Substitutions in a minibinder designed against a Hymenobacter DUF6252 family protein

The starting design was a helical minibinder of 75 residues, modelled with its first two helices lying across the strands and adjoining loops of a DUF6252 family protein from Hymenobacter. All structures and binding outcomes described here were computed, and none was measured.

Target sequence: MRPLYLLLSSLSVLVACAKKDASPESQLPPVTQTGANTFGCLVNGKVWTPNGGDGNQVGNLVVSYDKTTAGGVLDIRTYRYTDVKKPNTQQYMILFVRQLHGPGTYSFKRNQHSRAYLHDFKTNCYFSSQDSATTYRNGSLTLTRLDEAAGIVSGTFHYTLYTPGCDSLKVTQGRFDCRM

Starting binder sequence: MKKMTEEEILKYIYKRAKALGLDIFKKLKPPKKAKNIKTYDELLDLIDENIAHEPVDYEYLVKVVKKFLKKQKKK

Predicted structure:
């Protein structure tokens, strides 16, 4: 028999946990298709959004779309620092799609034309879904809007990558909504 | 498998690097190498990996492209 007062104590803990359930996901930019210039995901459960940079570097969120090359290319490059005062804490992420023909789902499995990539400079760990050194790969990018007239590209993504000698990289709740 | 001319492949490298603000003439580290490139998709994947992050060794990439295309003509 589970006492009701234990459930009520659990409800009090759940109220505190509901503040925890306003949750890393709730800190991410909303999933939109308006060209809000947002990018976010959870990396191993932690909020990951672009930050940092300087005036002499490529910005921390760059989107490139070219329908005329290699069957269509979308390339999203973004970075953050766990400590913006320390360049060696950079995490540099790429989402890349080749053979891009519009909205749809693009796999990060091998022999597919899309790539998920992260370089963690602090650990010097390198993950690429198209590199044999990354021995586990799974996930996809879903492009929800590709609108040349409005200049908007939007989508969601998730992936898991493993490179021996490094912690597994689990990226969840990925979303972007960018003006091109 | 989709064929590409040398001009199309080299233009792909240039356009990708330019769009990303990468310096394609700067050489700081050895490029990522691959052996036994058999298809145009494998070639483009190698190119994409080598321009995934700075720096880009353009001279190496041009050599790889030329070697690959020479092999394709013998098929």
């Amino acid at each position: 028999m589970r006492p009701l007062y234990l459930l009520l104590s659990s409800l009090s803990v759940l109220v505190a946990c509901a503040k925890k359930d306003a949750s890393p996901e709730s800190q991410l930019p909303p999933v939109t298709q308006t060209g809000a210039n947002t990018f976010g995901c959870l990396v191993n459960g932690k909020v990951w959004t672009p930050n940092g940079g300087d005036g002499n570097q490529v910005g921390n969120l760059v989107v490139s779309y070219d329908k005329t090359t290699a069957g269509g290319v979308l390339d999203i490059r973004t970075y953050r620092y766990t400590d913006v005062k320390k360049p060696n804490t950079q995490q540099y992420m790429i989402l890349f799609v080749r053979q891009l023909h519009g909205p749809g789902t693009y796999s990060f499995k091998r022999n597919q034309h899309s790539r998920a990539y992260l370089h963690d400079f602090k650990t010097n760990c390198y993950f690429s879904s198209q590199d044999s050194a990354t021995t586990y790969r799974n996930g996809s990018l879903t492009l929800t809007r590709l609108d040349e007239a409005a200049g908007i590209v939007s989508g969601t993504f998730h992936y898991t990558l493993y490179t021996p000698g490094c912690d597994s990289l689990k990226v969840t709740q990925g979303r972007f909504d960018c003006r091109m | 498998m989709k064929k590409m001319t040398e001009e199309e492949i080299l233009k792909y490298i240039y356009k990708r690097a330019k769009a990303l603000g990468l310096d394609i003439f700067k050489k700081l580290k050895p490029p990522k190498k691959a052996k036994n490139i058999k298809t145009y998709d494998e070639l483009l994947d190698l190119i994409d990996e080598n321009i995934a992050h700075e720096p880009v060794d353009y001279e190496y990439l041009v050599k790889v492209v030329k070697k690959f295309l020479k092999k394709q003509k013998k098929k």

From the binder's first helix, Tyr12 and Leu20 lay against the target, while Lys15 and Arg16 formed salt bridges with target Asp66 and Asp75. From the second helix, Asp41, Asp45 and Asp48 paired with target Arg98, and Glu49 with target Arg115. At the end of that helix, His53 rested on target Tyr92 and Phe121. Each mutant was compared with the parent sequence, meaning the best design up to that point. Substitutions were always in the binder.

The first mutant changed isoleucine 24 to proline and proline 55 to asparagine, both loop positions without steady target contact. It was predicted to bind better and became the parent sequence. Neither new residue engaged the target, but binder Glu54 gained a hydrogen bond to target Tyr92, and a backbone hydrogen bond with target Arg115 passed from Asp48 to Asp45. Moving a proline alters where a chain can bend, so the loops may have reseated the interface slightly.

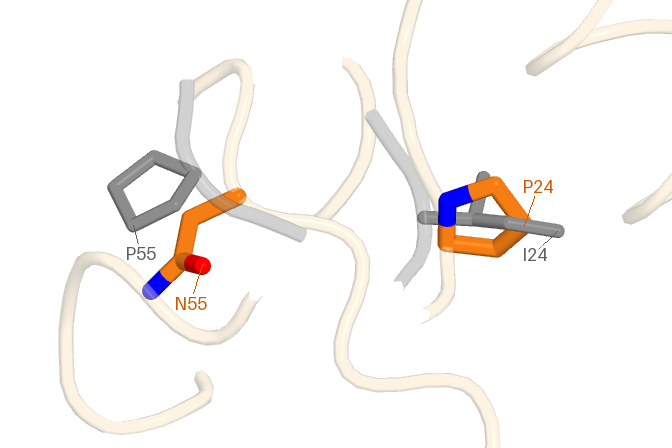
Isoleucine 24 to proline and proline 55 to asparagine, with no target residue near enough to draw; close-ups show old side chains in gray, new ones in orange and target residues in blue. Throughout, dashed lines are the polar contacts of just the one model drawn; the description keeps to bonds found in a majority of the models.

Tyrosine 12 to methionine was combined with aspartate 48 to glutamate. Tyr12 had packed against target Thr69, Ala70 and Val73, while Asp48 lay on target Phe96 and paired with Arg98. The mutant was predicted to bind far more weakly, and no reliable placement emerged. Glutamate keeps the charge, so its extra length or the loss of the aromatic ring may have been responsible.

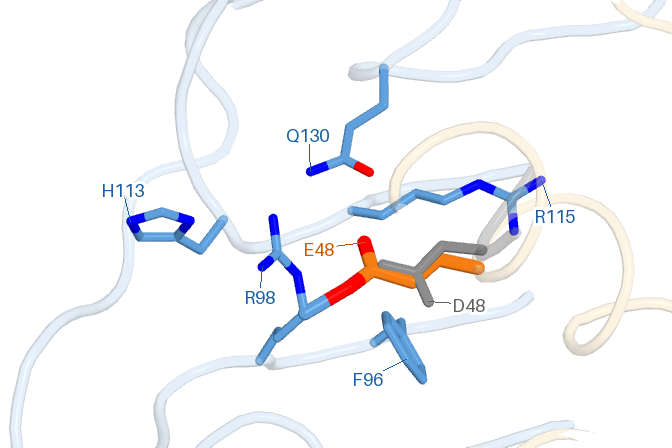
Aspartate 48 to glutamate, with target Phe96, Arg98 and Arg115.

Aspartate 48 to phenylalanine came with glutamate 54 to valine. Asp48 had paired with target Arg98, and Glu54, in the loop after the second helix, with target Arg77 while also touching Tyr92. These substitutions were expected to reduce affinity greatly. The complex was too uncertain to interpret, but both target arginines had probably lost an acidic partner.

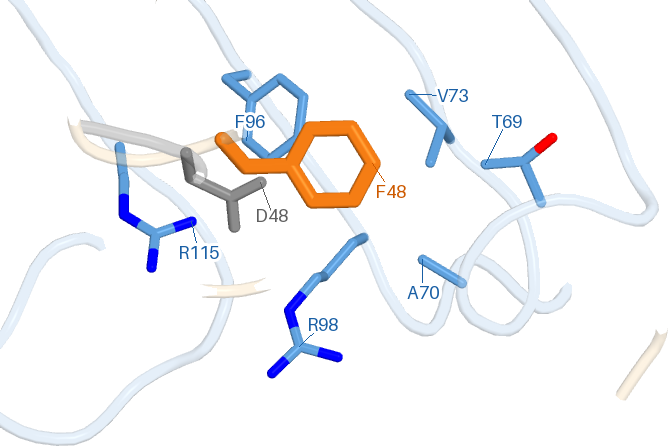
Aspartate 48 to phenylalanine, with target Val73, Phe96 and Arg98.

Another mutant changed asparagine 36 to aspartate and histidine 53 to asparagine. Asn36 sat in a loop with no steady target contact, whereas His53 in this parent lay against target Tyr117 and Tyr126. It was a much poorer predicted binder, without a dependable pose. Asparagine may have been too small to cover the two rings.

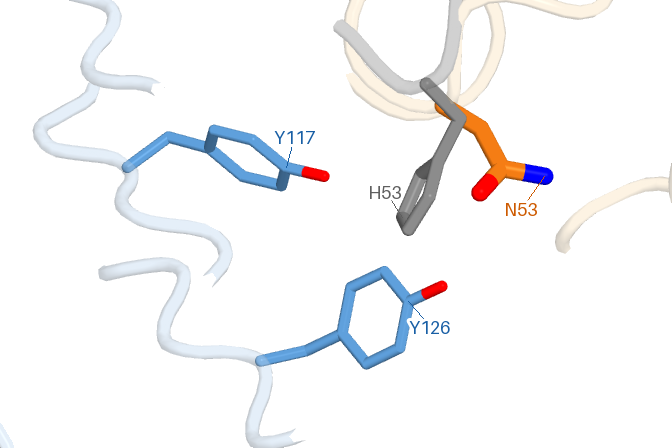
Histidine 53 to asparagine, with target Tyr117 and Tyr126.

Histidine 53 to asparagine was also paired with valine 56 to isoleucine, at a loop position that had no lasting contact with the target. This mutant was predicted to bind worse, though by less than the previous one, and its placement was also uncertain. The shared substitution pointed to position 53, without proving it responsible.

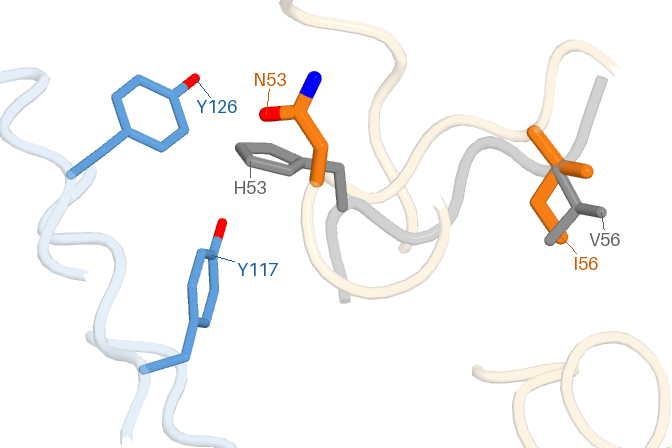
Histidine 53 to asparagine and valine 56 to isoleucine, with target Tyr117 and Tyr126.

Arginine 16 to leucine accompanied aspartate 48 to alanine. Arg16 had paired with target Asp75 and lay close to the like charge of Arg77; both binder residues had touched target Phe96. By the model, the mutant was much less likely to bind, and it found no convincing pose. Removing a salt bridge from each helix probably outweighed any relief of repulsion.

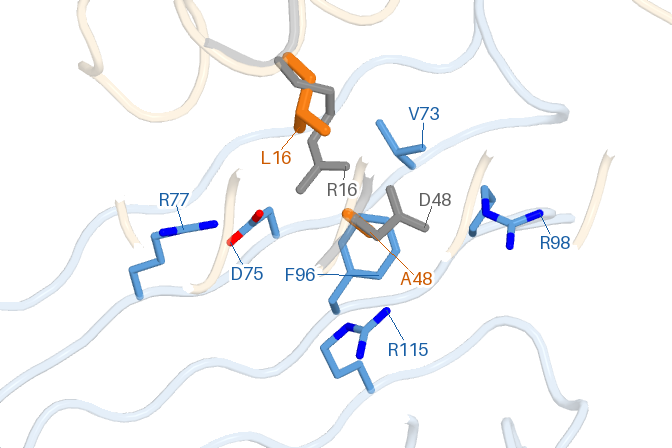
Arginine 16 to leucine and aspartate 48 to alanine, overlaid on the parent's pose with target Asp75, Arg77, Phe96 and Arg98.

Arginine 16 to glutamine was tried with aspartate 45 to glutamate. Arg16 had bridged to target Asp75, and Asp45 to target Arg98, with a backbone hydrogen bond to Arg115. Predicted affinity fell sharply, and the binder could not be placed reliably. Glutamine is polar but uncharged, which may have been insufficient beside Asp75, although the longer acid could also have fitted poorly.

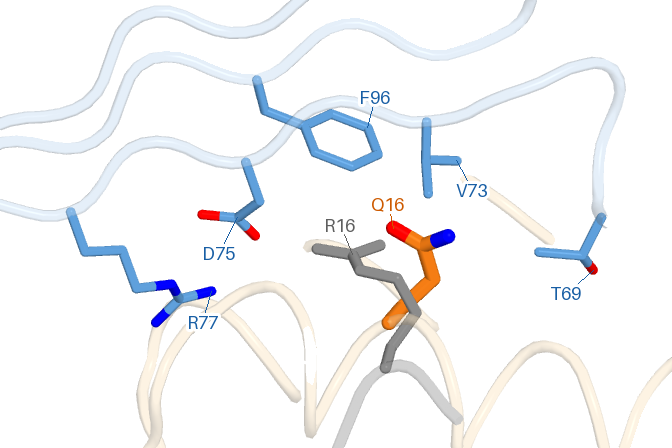
Arginine 16 to glutamine, overlaid on the parent's pose with target Asp75, Arg77 and Phe96.

Leucine 44 to aspartate and aspartate 45 to phenylalanine altered two neighbors of target Arg98, the first packing against it and the second balancing its charge. The mutant was predicted to bind far worse, with no trustworthy pose. Shifting the acid along by one residue turns it about the helix axis, so the nonpolar and charged groups probably no longer met the appropriate parts of the arginine.

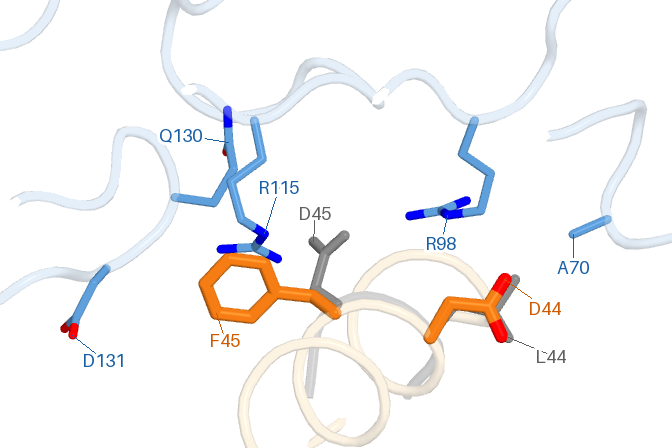
Leucine 44 to aspartate and aspartate 45 to phenylalanine, overlaid on the parent's pose with target Arg98 and Arg115.

Arginine 16 to leucine was next joined by glutamate 49 to aspartate. Besides the Arg16 bridge to target Asp75, this involved the contacts of Glu49, a salt bridge to target Arg115 and a hydrogen bond to Ser128. A large reduction in affinity was expected, and the pose was unresolved. Leucine cannot form a salt bridge, and aspartate may have fallen short of glutamate's partners.

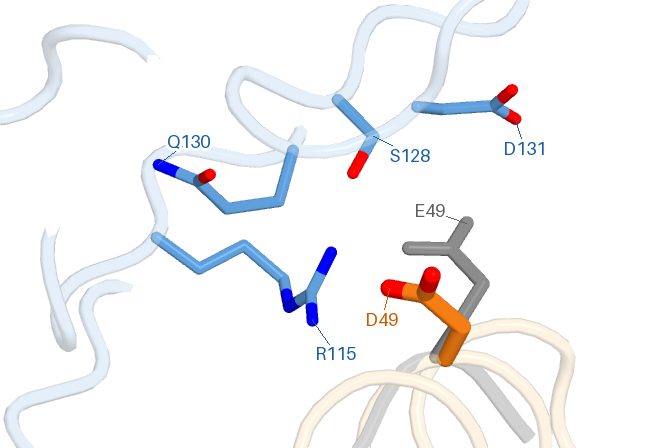
Glutamate 49 to aspartate, overlaid on the parent's pose with target Arg115, Ser128 and Asp131.

A further mutant combined arginine 16 to leucine with leucine 20 to tryptophan. Leu20, a turn beyond Arg16, had rested on target Asp75 and Arg77. This too was a far poorer predicted binder that could not be positioned with confidence. The bulky ring may have crowded the site, but the missing charge at position 16 was an equally plausible cause.

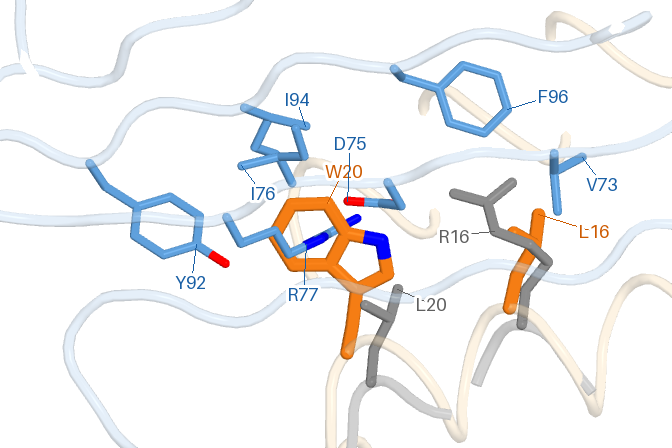
Arginine 16 to leucine and leucine 20 to tryptophan, overlaid on the parent's pose with target Asp75, Arg77, Tyr92 and Ile94.

Tyrosine 12 to phenylalanine was made alongside histidine 53 to phenylalanine. Tyr12 had lain by the target's Thr69 and Ala70 loop, and His53 against target Tyr117 and Tyr126. The mutant was predicted to bind much more weakly and gave no firm pose. Both positions stayed aromatic but lost their polar atoms, suggesting that a ring alone was inadequate at one or both.

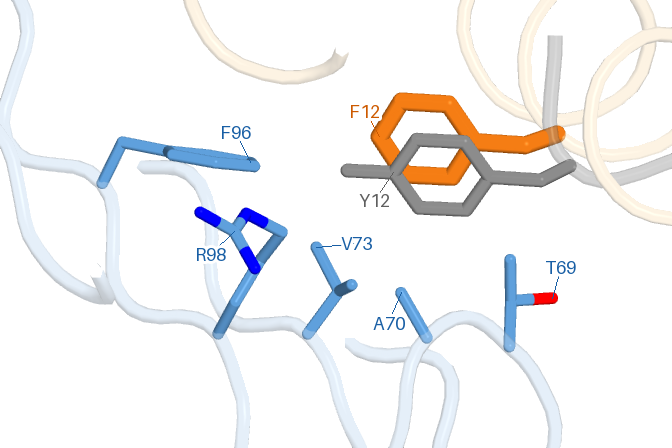
Tyrosine 12 to phenylalanine, with target Thr69, Ala70, Val73 and Arg98.

In the first helix, tyrosine 12 to isoleucine was paired with alanine 19 to leucine. Tyr12 had covered target Thr69, Ala70 and Val73, while Ala19 only grazed target Ser64. The model made binding far less likely and left the placement in doubt. Isoleucine may have lacked tyrosine's reach and hydroxyl group, or leucine may have needed more room than was available.

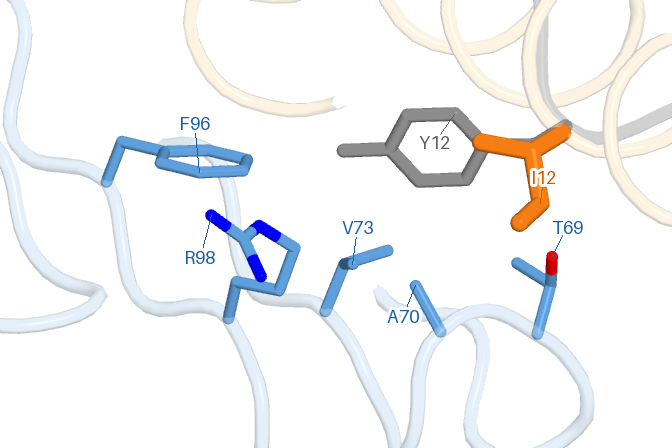
Tyrosine 12 to isoleucine, overlaid on the parent's pose with target Thr69, Ala70 and Val73.

Isoleucine 9 to valine was combined with histidine 53 to arginine. Ile9, in the first helix, had no steady target contact, and His53 had lain on the target's two tyrosines. These substitutions were expected to enhance affinity greatly, and the mutant became the parent sequence. Arg53 kept the packing against Tyr117 and Tyr126 and added a salt bridge to target Asp131. Its flat, charged tip can lie against aromatic rings and pair with an acid, a combination that asparagine and phenylalanine lack. This was the likeliest source of the gain, although Val9, which still made no steady contact, was not tested separately.

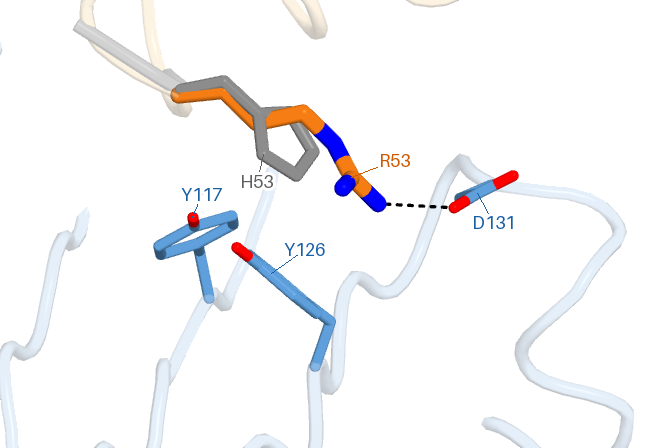
Histidine 53 to arginine, with target Tyr117, Tyr126 and Asp131.

Leucine 44 to phenylalanine came with glutamate 49 to valine. Leu44 had packed against target Arg98, and Glu49 had bonded to target Arg115 and Ser128. The mutant was predicted to bind far worse, in a shifted pose. Phe44 still touched Arg98, but Val49 lay against target Tyr117, and binder Lys15 lost its bridge to target Asp66. As with aspartate at position 49, failure to preserve glutamate's polar contacts was a likely contributor.

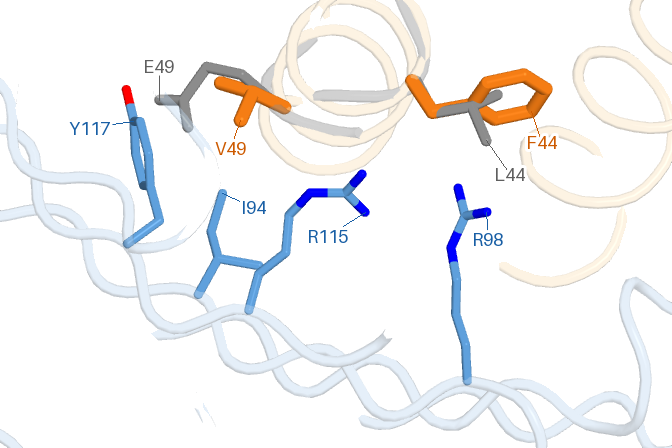
Leucine 44 to phenylalanine and glutamate 49 to valine, with the parent overlaid on the mutant's pose beside target Arg98, Arg115 and Tyr117.

Methionine 1 to tyrosine accompanied arginine 16 to isoleucine. Met1 had only brushed target Gln99, whereas Arg16 had paired with target Asp75. Predicted binding was much weaker, with no credible pose. Every uncharged replacement of Arg16 had fared badly, whatever accompanied it, which suggested that its charge mattered.

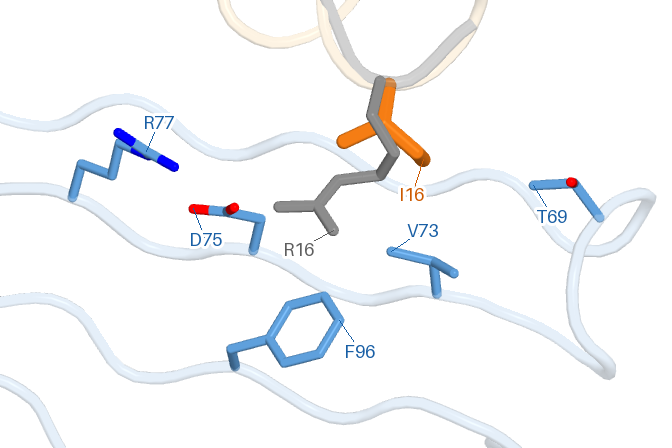
Arginine 16 to isoleucine, overlaid on the parent's pose with target Asp75, Arg77 and Phe96.

Lysine 15 to tryptophan was paired with aspartate 41 to phenylalanine. Lys15 had bonded to target Asp66 and Thr68, and Asp41 had bridged to target Arg98 and touched His113. The result was a far poorer predicted binder. Neither ring found steady contact, the pose shifted, and binder Tyr12 came away from target Thr69 and Ala70. The large nonpolar groups apparently could not replace polar contacts at this edge of the site.

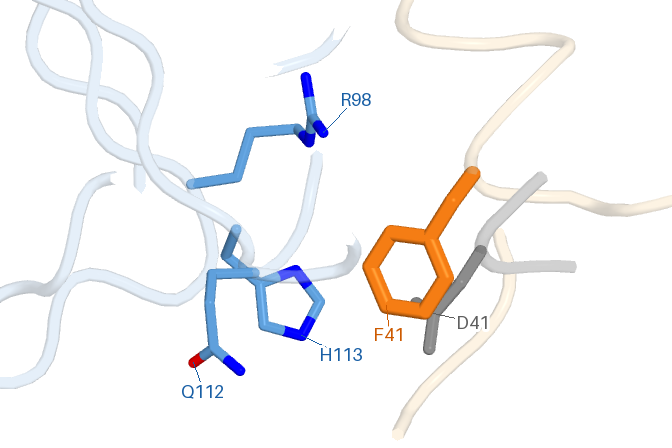
Aspartate 41 to phenylalanine, with target Arg98, Gln112 and His113.

Valine 62 to alanine and leucine 69 to phenylalanine both fell in the third helix, where neither residue had steady target contact. The mutant was predicted to bind more tightly and became the parent sequence. The new side chains did not engage the target either. Elsewhere, binder Met4, Tyr12 and Lys15 gained packing against target Ala70, Arg98 and Thr69, respectively, while the Lys15 and Asp41 salt bridges and the Arg16 contact with target Phe96 disappeared. Repacking within the binder may have helped, but these mixed changes did not clearly explain the gain.

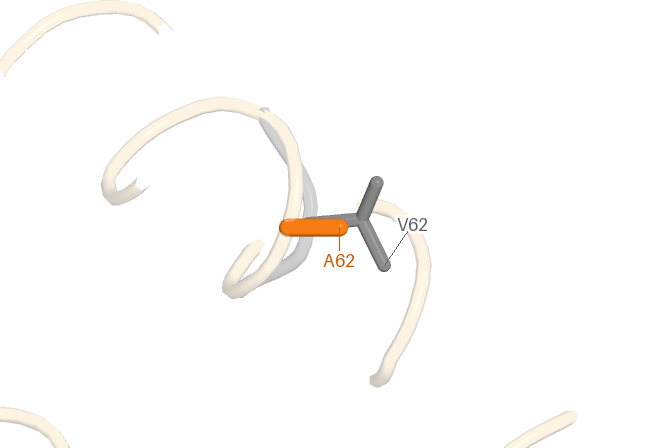
Valine 62 to alanine, with no target residue near enough to draw.

That mutant was the best design overall, a far better predicted binder than the starting design, with a confidently modelled interface. It carried Val9, Pro24, Arg53, Asn55, Ala62 and Phe69, of which only Arg53 made steady contact with the target.

Final binder sequence: MKKMTEEEVLKYIYKRAKALGLDPFKKLKPPKKAKNIKTYDELLDLIDENIARENVDYEYLAKVVKKFFKKQKKK

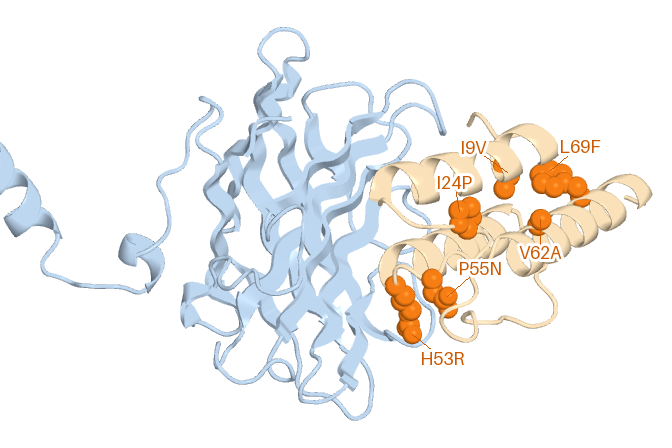
The whole final complex, with the target in pale blue, the binder in pale orange and side chains that differ from the start as orange spheres.

For this target, the predictions favored matched charges supported by close packing. On the binder's first helix, that meant arginine at 16 for target Asp75, tyrosine at 12 against Thr69, Ala70 and Arg98, lysine at 15 by Thr68, and leucine at 20 against Arg77. Along and just beyond the second helix, it meant acids facing the target's arginines: Asp45 with Arg110 in the final model, Asp48 with Arg98, Glu49 with Arg115 and Glu54 with Arg77. Leucine at 44 supplied packing against target Arg98, and arginine was favored at 53, where it reached target Tyr117, Tyr126 and Asp131 together.

The predictions argued against exchanging these charged residues for nonpolar ones, changing the length of the acids, or replacing Tyr12, although substitutions came in pairs and no single effect was isolated. The binder's loops and third helix offered room for predicted improvement without new direct contacts of their own.